# Substitutions in a nanobody against a tick transposon protein

Target, a tick transposon protein: MYYPPPHKPLNREDAVAWRQLQNNSFSCLYILHLFHPAQYPSYCLYCGANPTVYHCTWECPQPQGYRPIPSPSHSSWETALTSSEPQEQRRLIQRARGVARPNGALN

Starting nanobody, numbered sequentially: QVKLQESGGGLVQPGGSLRLSCASSVPLSSFLLMGWYRQAPGKQRELVAGILFDGEINYADSVKGRFTISRDDAKNTVFLQMNSLTTEDTAVYYCNAHRLEGSRLEEYWGQGTQVTVSS

Modelled complex:
């Protein structure tokens, strides 16, 4: 999947986070659990499902502190990751950080 | 399609060494996590060693100091050097990797290679 580079007005931390979301290197609890099983849980803390970045950020029906995405899909997630609008990019980054931190992610 | 092919298994005496190879049909840099699992008869498959996308390596406690995972990006190959083998290391060893396919995180397994440690 091709993703455009972060918009120039993003600060350094946000630009890094945007690229991490696009390439799934954003703190993915699922991958972290496979790598360090004793350190990371194998489930989404909110709904118990497999805690991929896609699940926790987009698909989860019970995101703590955020509205669920209506009719979530991989297609709509991919579309969101192609945004070139800095405000949209910042909102998605803030959402990803907000759902990831309680699940043990460090981004 | 991503394919992983293990080789290097076999029969070895206790205290001996083997080197496993896992050839990938795609660049290793495309994987978020690569590694080796093993499964002994009647037991669950367990992680042996892994390499995270940033290069960090982790080992199961039972193999630390004896096994070394490494990679050769030019050959698209991940290795597991196994030293000081004991009968407890007898298992089928599987290469495993995770990669994005579009927005989906997909998992890939090799067919497995048998390692048998016996006198």
């Amino acid at each position: 999947m091709y993703y455009p580079p972060p918009h120039k007005p993003l600060n350094r931390e946000d630009a890094v986070a945007w690229r991490q979301l696009q390439n799934n290197s954003f703190s993915c609890l699922y991958i972290l659990h496979l790598f360090h099983p004793a350190q990371y849980p194998s489930y989404c803390l909110y709904c118990g499902a497999n805690p991929t970045v896609y699940h926790c950020t987009w698909e989860c029906p019970q995101p703590q502190g955020y509205r669920p995405i209506p009719s979530p899909s991989h297609s709509s997630w991919e579309t969101a990751l192609t945004s070139s609008e800095p405000q949209e990019q910042r909102r998605l980054i803030q959402r990803a950080r907000g759902v990831a931190r309680p699940n043990g992610a460090l981004n | 399609q991503v394919k992983l092919q293990e080789s290097g298994g076999g029969l070895v005496q206790p205290g001996g060494s083997l080197r496993l190879s896992c050839a990938s049909s795609v660049p290793l840099s495309s994987f978020l996590l690569m590694g080796w699992y093993r499964q002994a008869p009647g037991k669950q498959r367990e992680l042996v060693a892994g390499i995270l996308f940033d290069g960090e390596i982790n080992y199961a406690d039972s193999v630390k100091g004896r096994f070394t995972i490494s990679r050769d990006d030019a050959k698209n190959t991940v290795f597991l050097q196994m030293n000081s083998l004991t009968t407890e290391d007898t298992a089928v060893y599987y290469c495993n990797a995770h990669r994005l396919e579009g927005s989906r995180l997909e998992e890939y397994w090799g067919q497995g290679t048998q390692v048998t440690v016996s006198s």

All structures and binding changes here were predicted by a computational model rather than measured.

## Step 1: L32P, L52I, L100F

Binder L32 and L100 rested against target N24, and binder L52 against target F35. This variant's predicted binding was weaker than that of the starting design, which remained the parent sequence. It could not be placed reliably on the target, and no single substitution could be blamed.

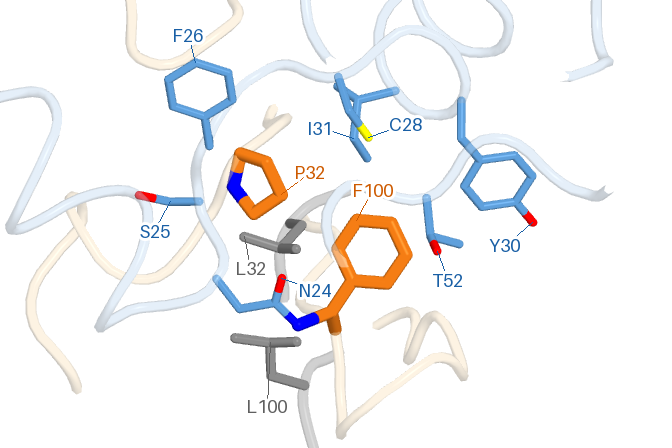
L100F and L32P near target N24, Y30 and I31, with old side chains gray, new ones orange and target residues blue. Throughout, dashed lines are the polar contacts of just the one model drawn; the text counts only contacts that most of the models share.

## Step 2: L100Q, S103H, R104T

In the binder's CDR3, L100 touched target N24, S103 hydrogen-bonded to target H74 and E78, and R104 leaned on H74. The computed outcome for target engagement was a loss. The new geometry was uncertain, though histidine may have been too large to reproduce serine's bonds.

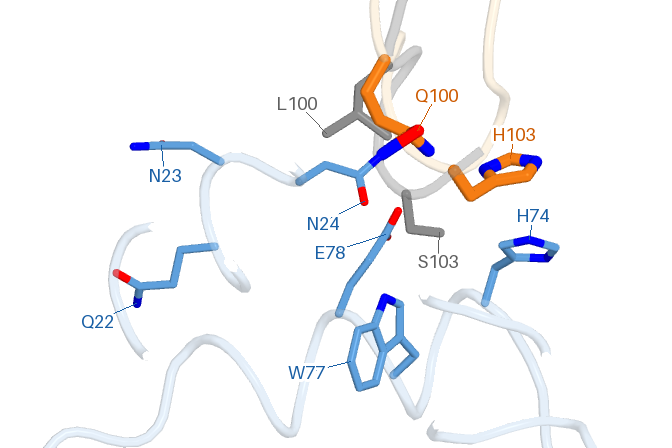
S103H and L100Q with target N24, H74 and E78.

## Step 3: E56G

E56, in the binder's CDR2, lay against target F35. The substitution compromised predicted affinity. No dependable pose emerged, but removing the side chain presumably uncovered part of the aromatic ring and may have loosened the loop.

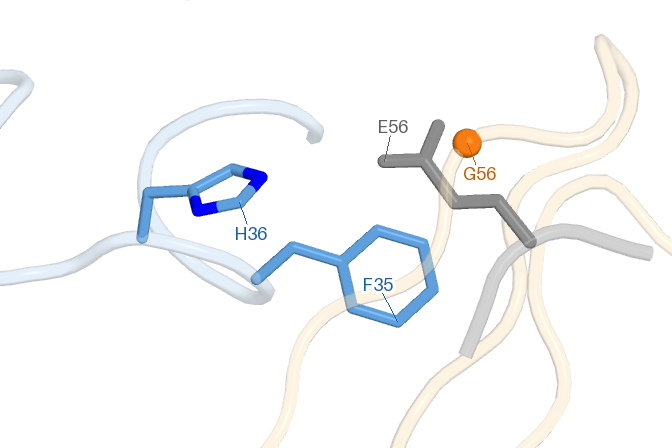
E56G beside target F35 and H36.

## Step 4: L33Y

L33, in the binder's CDR1, sat on a hydrophobic helical patch formed by target I31, L34 and F35. Relative to the parent sequence, L33Y weakened the modelled association. Its contacts were unresolved; tyrosine's long, rigid side chain may have fitted this patch less well than leucine.

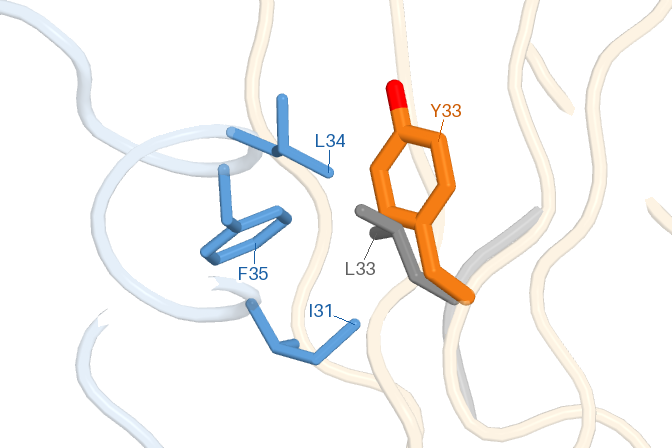
L33Y overlaid on the parent pose, with target I31, L34 and F35.

## Step 5: E56D, I57T, H98Y

Binder E56 contacted target F35, which I57 only grazed, while binder H98 met target I31 and L34. The prediction was for a poorer binder than the parent sequence. Without a trustworthy structure, the contacts offered no explanation.

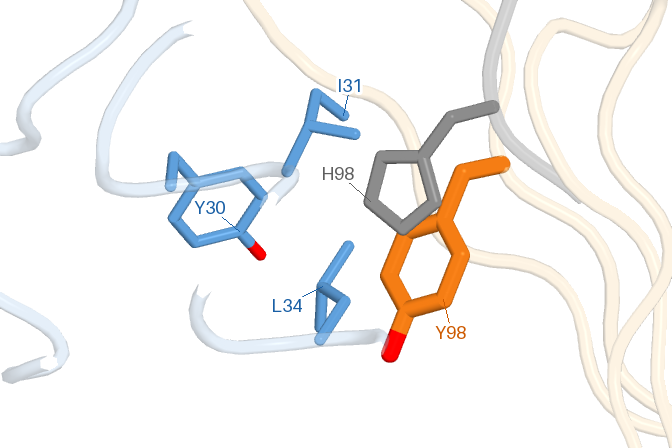
H98Y with target Y30, I31 and L34.

## Step 6: L100G

Binder L100 pressed its hydrophobic side chain against the polar target residue N24. Scoring L100G suggested better binding, and this variant became the parent sequence.

G100 only brushed target N23 and N24, but the backbone of binder S103 gained a hydrogen bond to N24. Binder L32 picked up target S25, and framework L47 reached target P37. In exchange, binder L33 and F53 lost their packing with target I31 and S25, respectively, and S103 lost its bond to target H74. Removing bulk and adding flexibility probably let CDR3 settle better around N24.

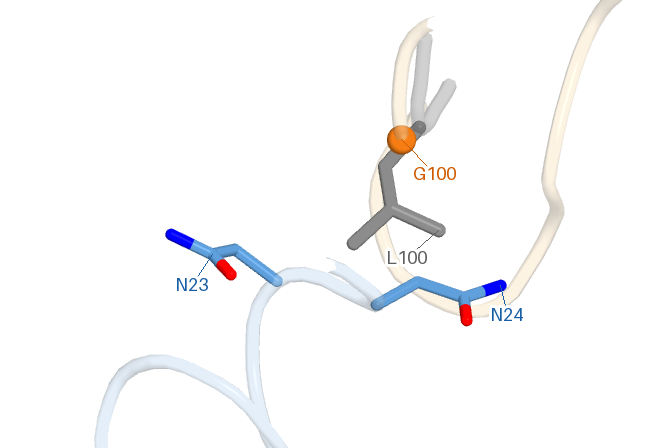
L100G near target N23 and N24, with the old binder overlaid on the new pose.

## Step 7: E56D, I57T, S103R

Binder E56 and, marginally, I57 touched target F35, while binder S103 hydrogen-bonded to target E78 and, through its backbone, N24. The variant's computed binding was weaker than that of the parent sequence.

D56 and T57 kept similar contacts, and binder L33 regained target I31. R103 lay against H74 and E78 without serine's hydrogen bonds. Their loss plausibly mattered, and placing a positive charge near glutamate did not appear to compensate.

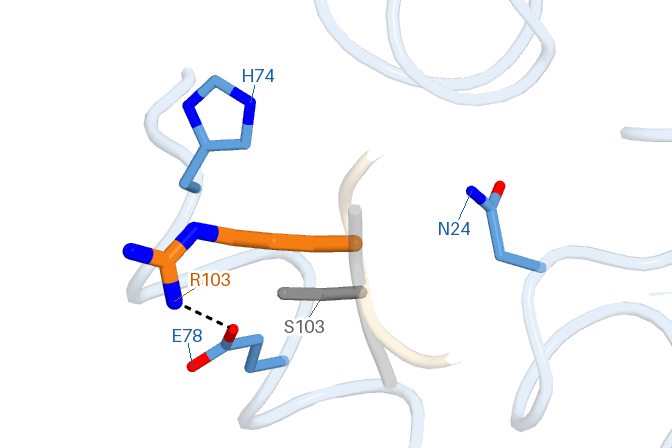
S103R with target N24, H74 and E78.

## Step 8: I51R, L52P, S103L

Binder I51 skimmed target F35, L52 sat against it, and binder S103 bonded to target N24 and E78. The predicted result for engagement was a large loss. No reliable arrangement was found. Proline may have distorted CDR2, and leucine had no hydroxyl to offer E78.

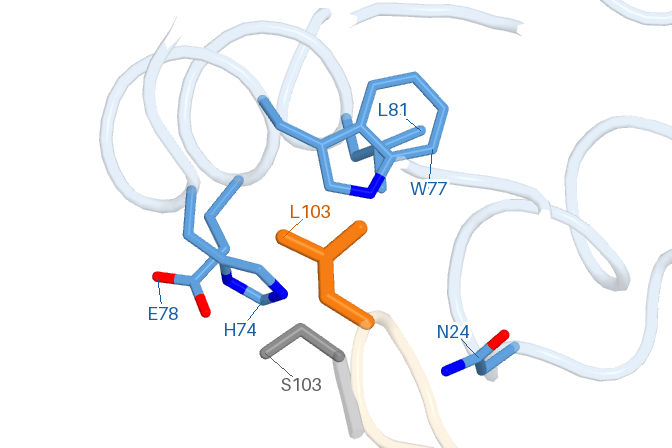
S103L overlaid on the parent pose, near target H74, W77 and E78.

## Step 9: E56R, G102K, L105Y

Binder E56 contacted target F35, G102 lightly touched target Q22 through N24, and L105 rested on target Y30 and I31. Together the substitutions greatly boosted predicted affinity, and all three joined L100G in the parent sequence.

R56 kept the F35 contact and hydrogen-bonded to target Y40. K102 lay against target E78, a complementary charge. Y105 retained Y30 and I31, reached target T52 and N24, and hydrogen-bonded to N24. Binder S103 recovered its bond to target H74 while losing its backbone bond to N24. Adding polar partners without giving up hydrophobic packing likely helped, although no substitution was tested alone.

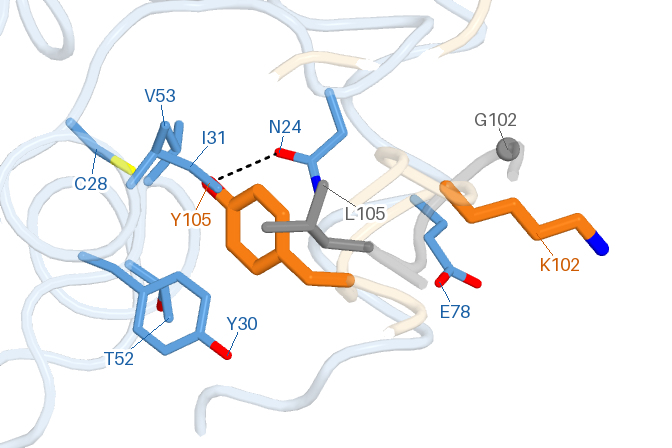
L105Y and G102K with target N24, Y30, I31, T52 and E78.

## Step 10: I57F, G100N, Y105N

Binder I57 grazed target F35, and G100 grazed target N23 and N24, whereas Y105 spanned target N24, Y30, I31 and T52. Compared with the parent sequence, the modelled association was much weaker. The pose was uncertain, but asparagine was probably too short to cover the tyrosine's site.

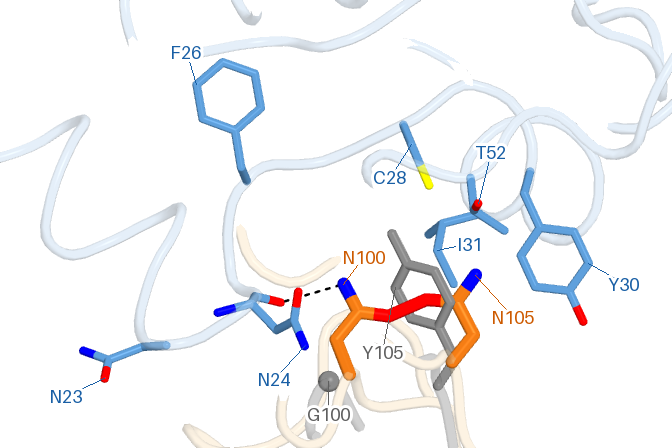
Y105N and G100N near target N23, N24, Y30 and I31.

## Step 11: N58Y

N58, in the binder's CDR2, nestled against target F35 and H36, hydrogen-bonding to the F35 backbone and to H36. N58Y was predicted to make a far poorer binder. Its contacts could not be established, but a bulky ring was unlikely to reproduce the small amide's bonding geometry.

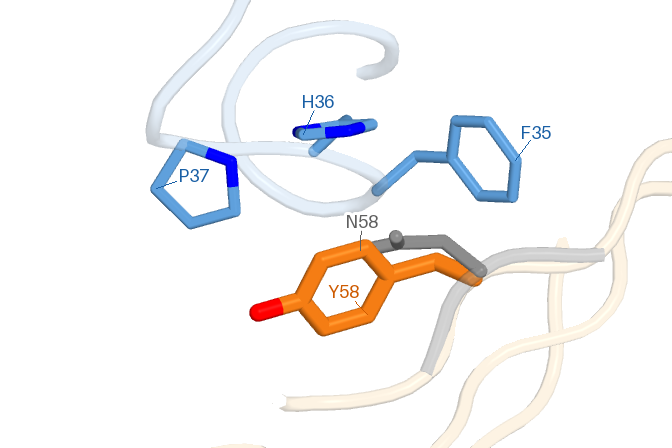
N58Y overlaid on the parent pose, with target F35, H36 and P37.

## Step 12: H98Y, S103P, Y105L

Binder H98 touched target I31 and L34, S103 bonded to target H74 and E78, and Y105 bridged target N24, Y30, I31 and T52. The calculation suggested much poorer binding.

Y98 kept histidine's partners, but P103 made only glancing contact with H74, and L105 held just Y30. Binder R104 also lost its H74 contact and its backbone bond to N24. This erosion of the CDR3 network probably outweighed gains between binder L33 and target I31, and between binder R56 and the backbone of target G104.

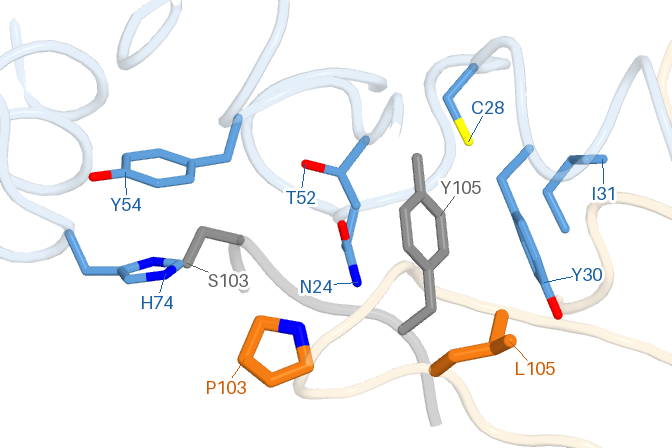
Y105L and S103P with target N24, Y30, I31 and H74.

## Step 13: R56H, I57L, N58I

All three binder residues bordered target F35, I57 only marginally. R56 also bonded to target Y40, and N58 to target H36 and the F35 backbone. Predicted binding for this variant was far weaker than for the parent sequence. Although its placement was unclear, isoleucine lacked side-chain hydrogen-bonding groups, and histidine may have fallen short of Y40.

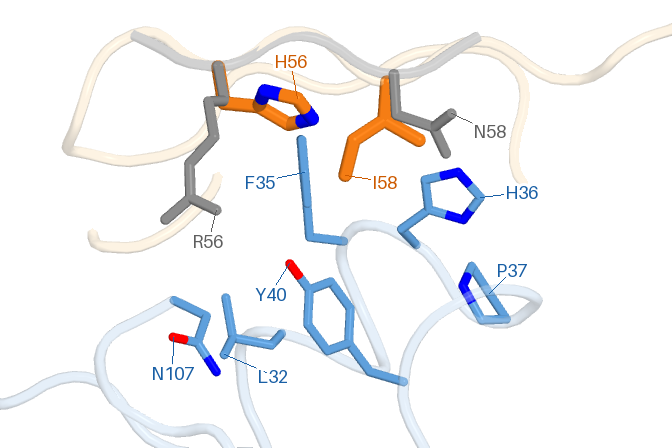
N58I and R56H overlaid on the parent pose, near target F35, H36 and Y40.

## Step 14: Y105R

Binder Y105 hydrogen-bonded to target N24 and lay across target Y30, I31 and T52. The computed effect on engagement was a large loss. No convincing complex emerged, but this single substitution suggested that length and hydrogen-bonding ability could not replace tyrosine's flat ring.

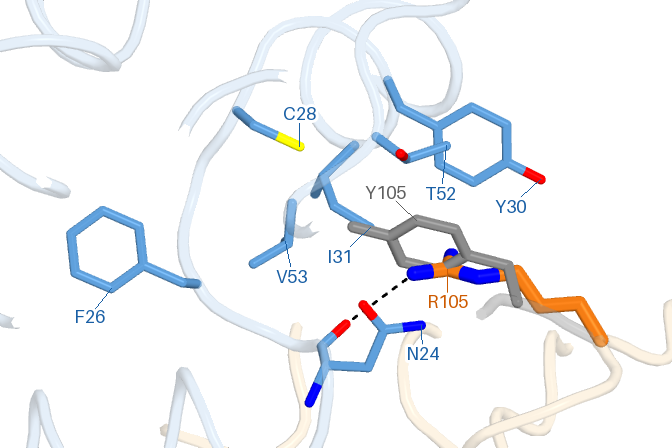
Y105R with target N24, Y30, I31 and T52.

## Step 15: I51L, F53W, G100N

These binder residues made only faint contacts: I51 with target F35, F53 with target S27, and G100 with target N23 and N24. The substitutions reduced predicted affinity.

L51 stayed peripheral, and W53 just reached target Q20. N100 sat against N24 and added a hydrogen bond to the N23 backbone, so the contacts did not explain the decline. Losing glycine's flexibility was one possible cause.

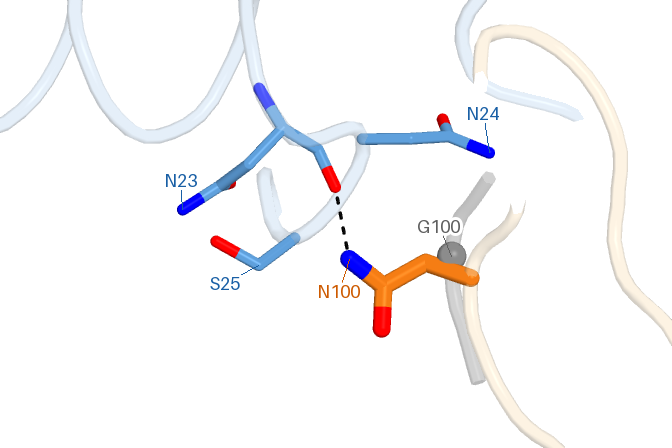
G100N beside target N23, N24 and S25.

## Step 16: L32F

Binder L32 rested against target S25 and I31. Relative to the parent sequence, L32F greatly weakened the computed association.

The pose shifted, and F32 met target N24 and Y30 instead. Binder L47 moved from target P37 to F35, while binder L52 and F53 gained target I31 and N23, respectively. However, binder R56 lost its packing against F35, and N58 its bond to the F35 backbone. The larger ring seemingly levered CDR2 out of position.

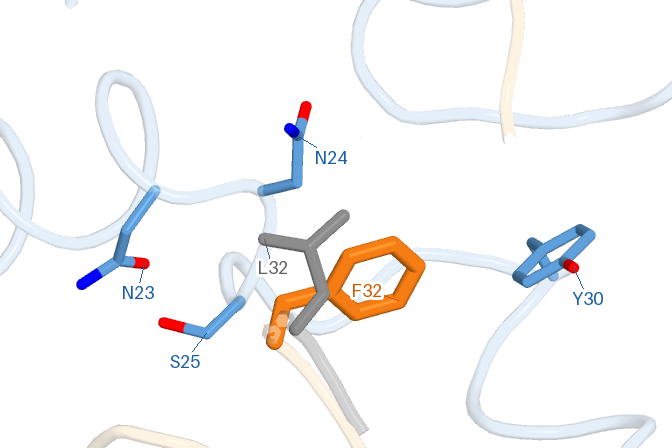
L32F near target N24, S25 and Y30, with the old binder overlaid on the new pose.

## Step 17: L33E

Binder L33 contacted target L34 and F35. L33E was expected to bind far more poorly than the parent sequence. The geometry was undetermined, but burying a carboxylate against nonpolar side chains would likely have been costly. Together with L33Y, this suggested a preference for a medium-sized hydrophobic residue.

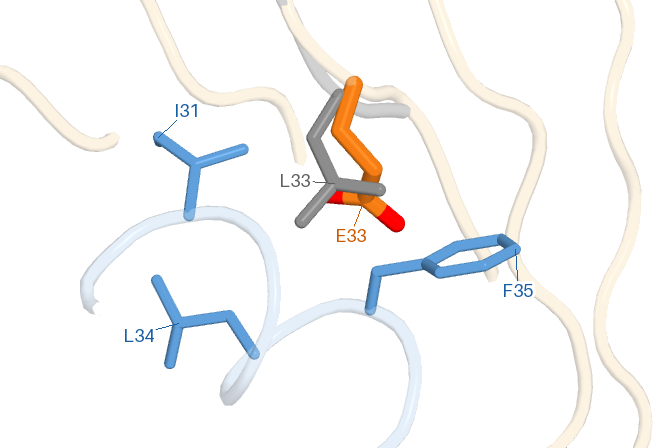
L33E overlaid on the parent pose, with target I31, L34 and F35.

## Step 18: I57T, R104P, Y105L

Binder I57 skirted target F35, R104 touched target H74 and bonded through its backbone to target N24, and Y105 covered target N24, Y30, I31 and T52. Scoring pointed to much poorer predicted binding. No pose was dependable, though proline may have bent CDR3 unfavorably, and leucine lacked tyrosine's reach and hydroxyl.

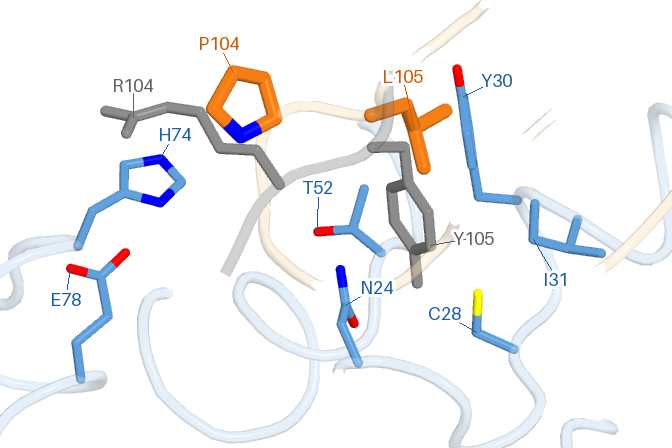
Y105L and R104P overlaid on the parent pose, near target N24, Y30 and H74.

## Step 19: G50W, I57Y, G100L

Binder G50 and I57 scarcely reached target F35, and G100 brushed target N23 and N24. This variant's modelled binding was far weaker than that of the parent sequence. Its contacts remained unknown. G100L reversed the favorable substitution of step 6, and the two added rings may have crowded CDR2.

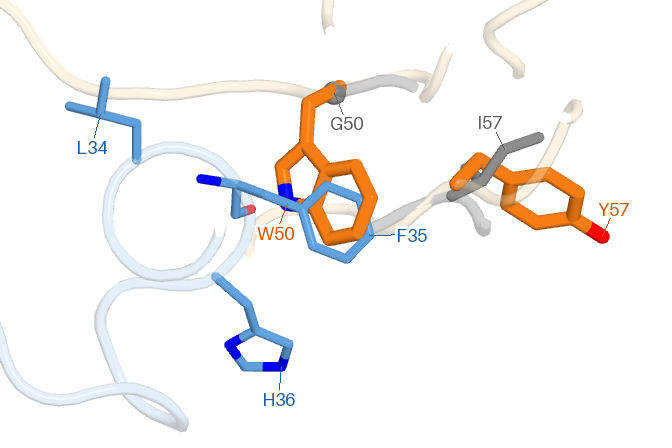
G50W and I57Y overlaid on the parent pose, with target L34, F35 and H36.

## The final design and what the target favors

The best design carried E56R, L100G, G102K and L105Y. It was predicted to bind far better than the starting nanobody, with moderate confidence in the modelled interface.

Final sequence: QVKLQESGGGLVQPGGSLRLSCASSVPLSSFLLMGWYRQAPGKQRELVAGILFDGRINYADSVKGRFTISRDDAKNTVFLQMNSLTTEDTAVYYCNAHRGEKSRYEEYWGQGTQVTVSS

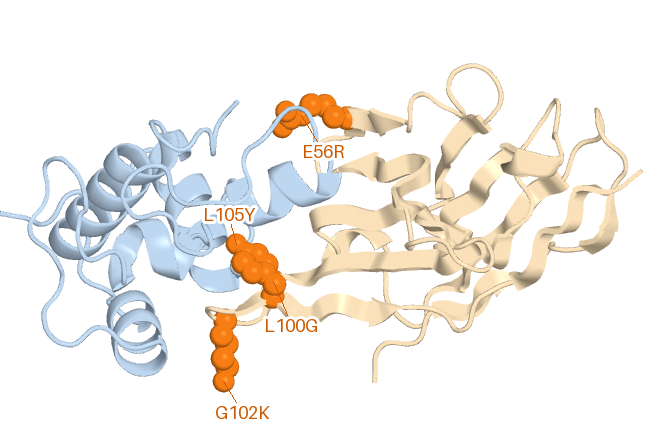
The final complex, with the target pale blue, the binder pale orange and the substituted side chains as orange spheres.

Around target I31, L34 and F35, the predictions favored keeping leucines at binder positions 32, 33 and 52, along with H98, while framework L47 met target P37. Binder N58 supplied a compact amide for target H36 and the F35 backbone, and R56 combined packing against F35 with a bond to target Y40.

In CDR3, they favored glycine at 100, a small hydrogen-bonding serine at 103 for target H74 and E78, and tyrosine at 105 to join target N24 with Y30, I31 and T52. Binder K102 and R104 supported this region, although the effects of positions 102 to 104 were never isolated.

The clearest things to avoid were aromatic bulk at binder positions 32, 33 or 58, a negative charge at 33, glycine at 56 and arginine at 105. Every variant introducing proline also fared worse in the predictions, though always alongside other substitutions.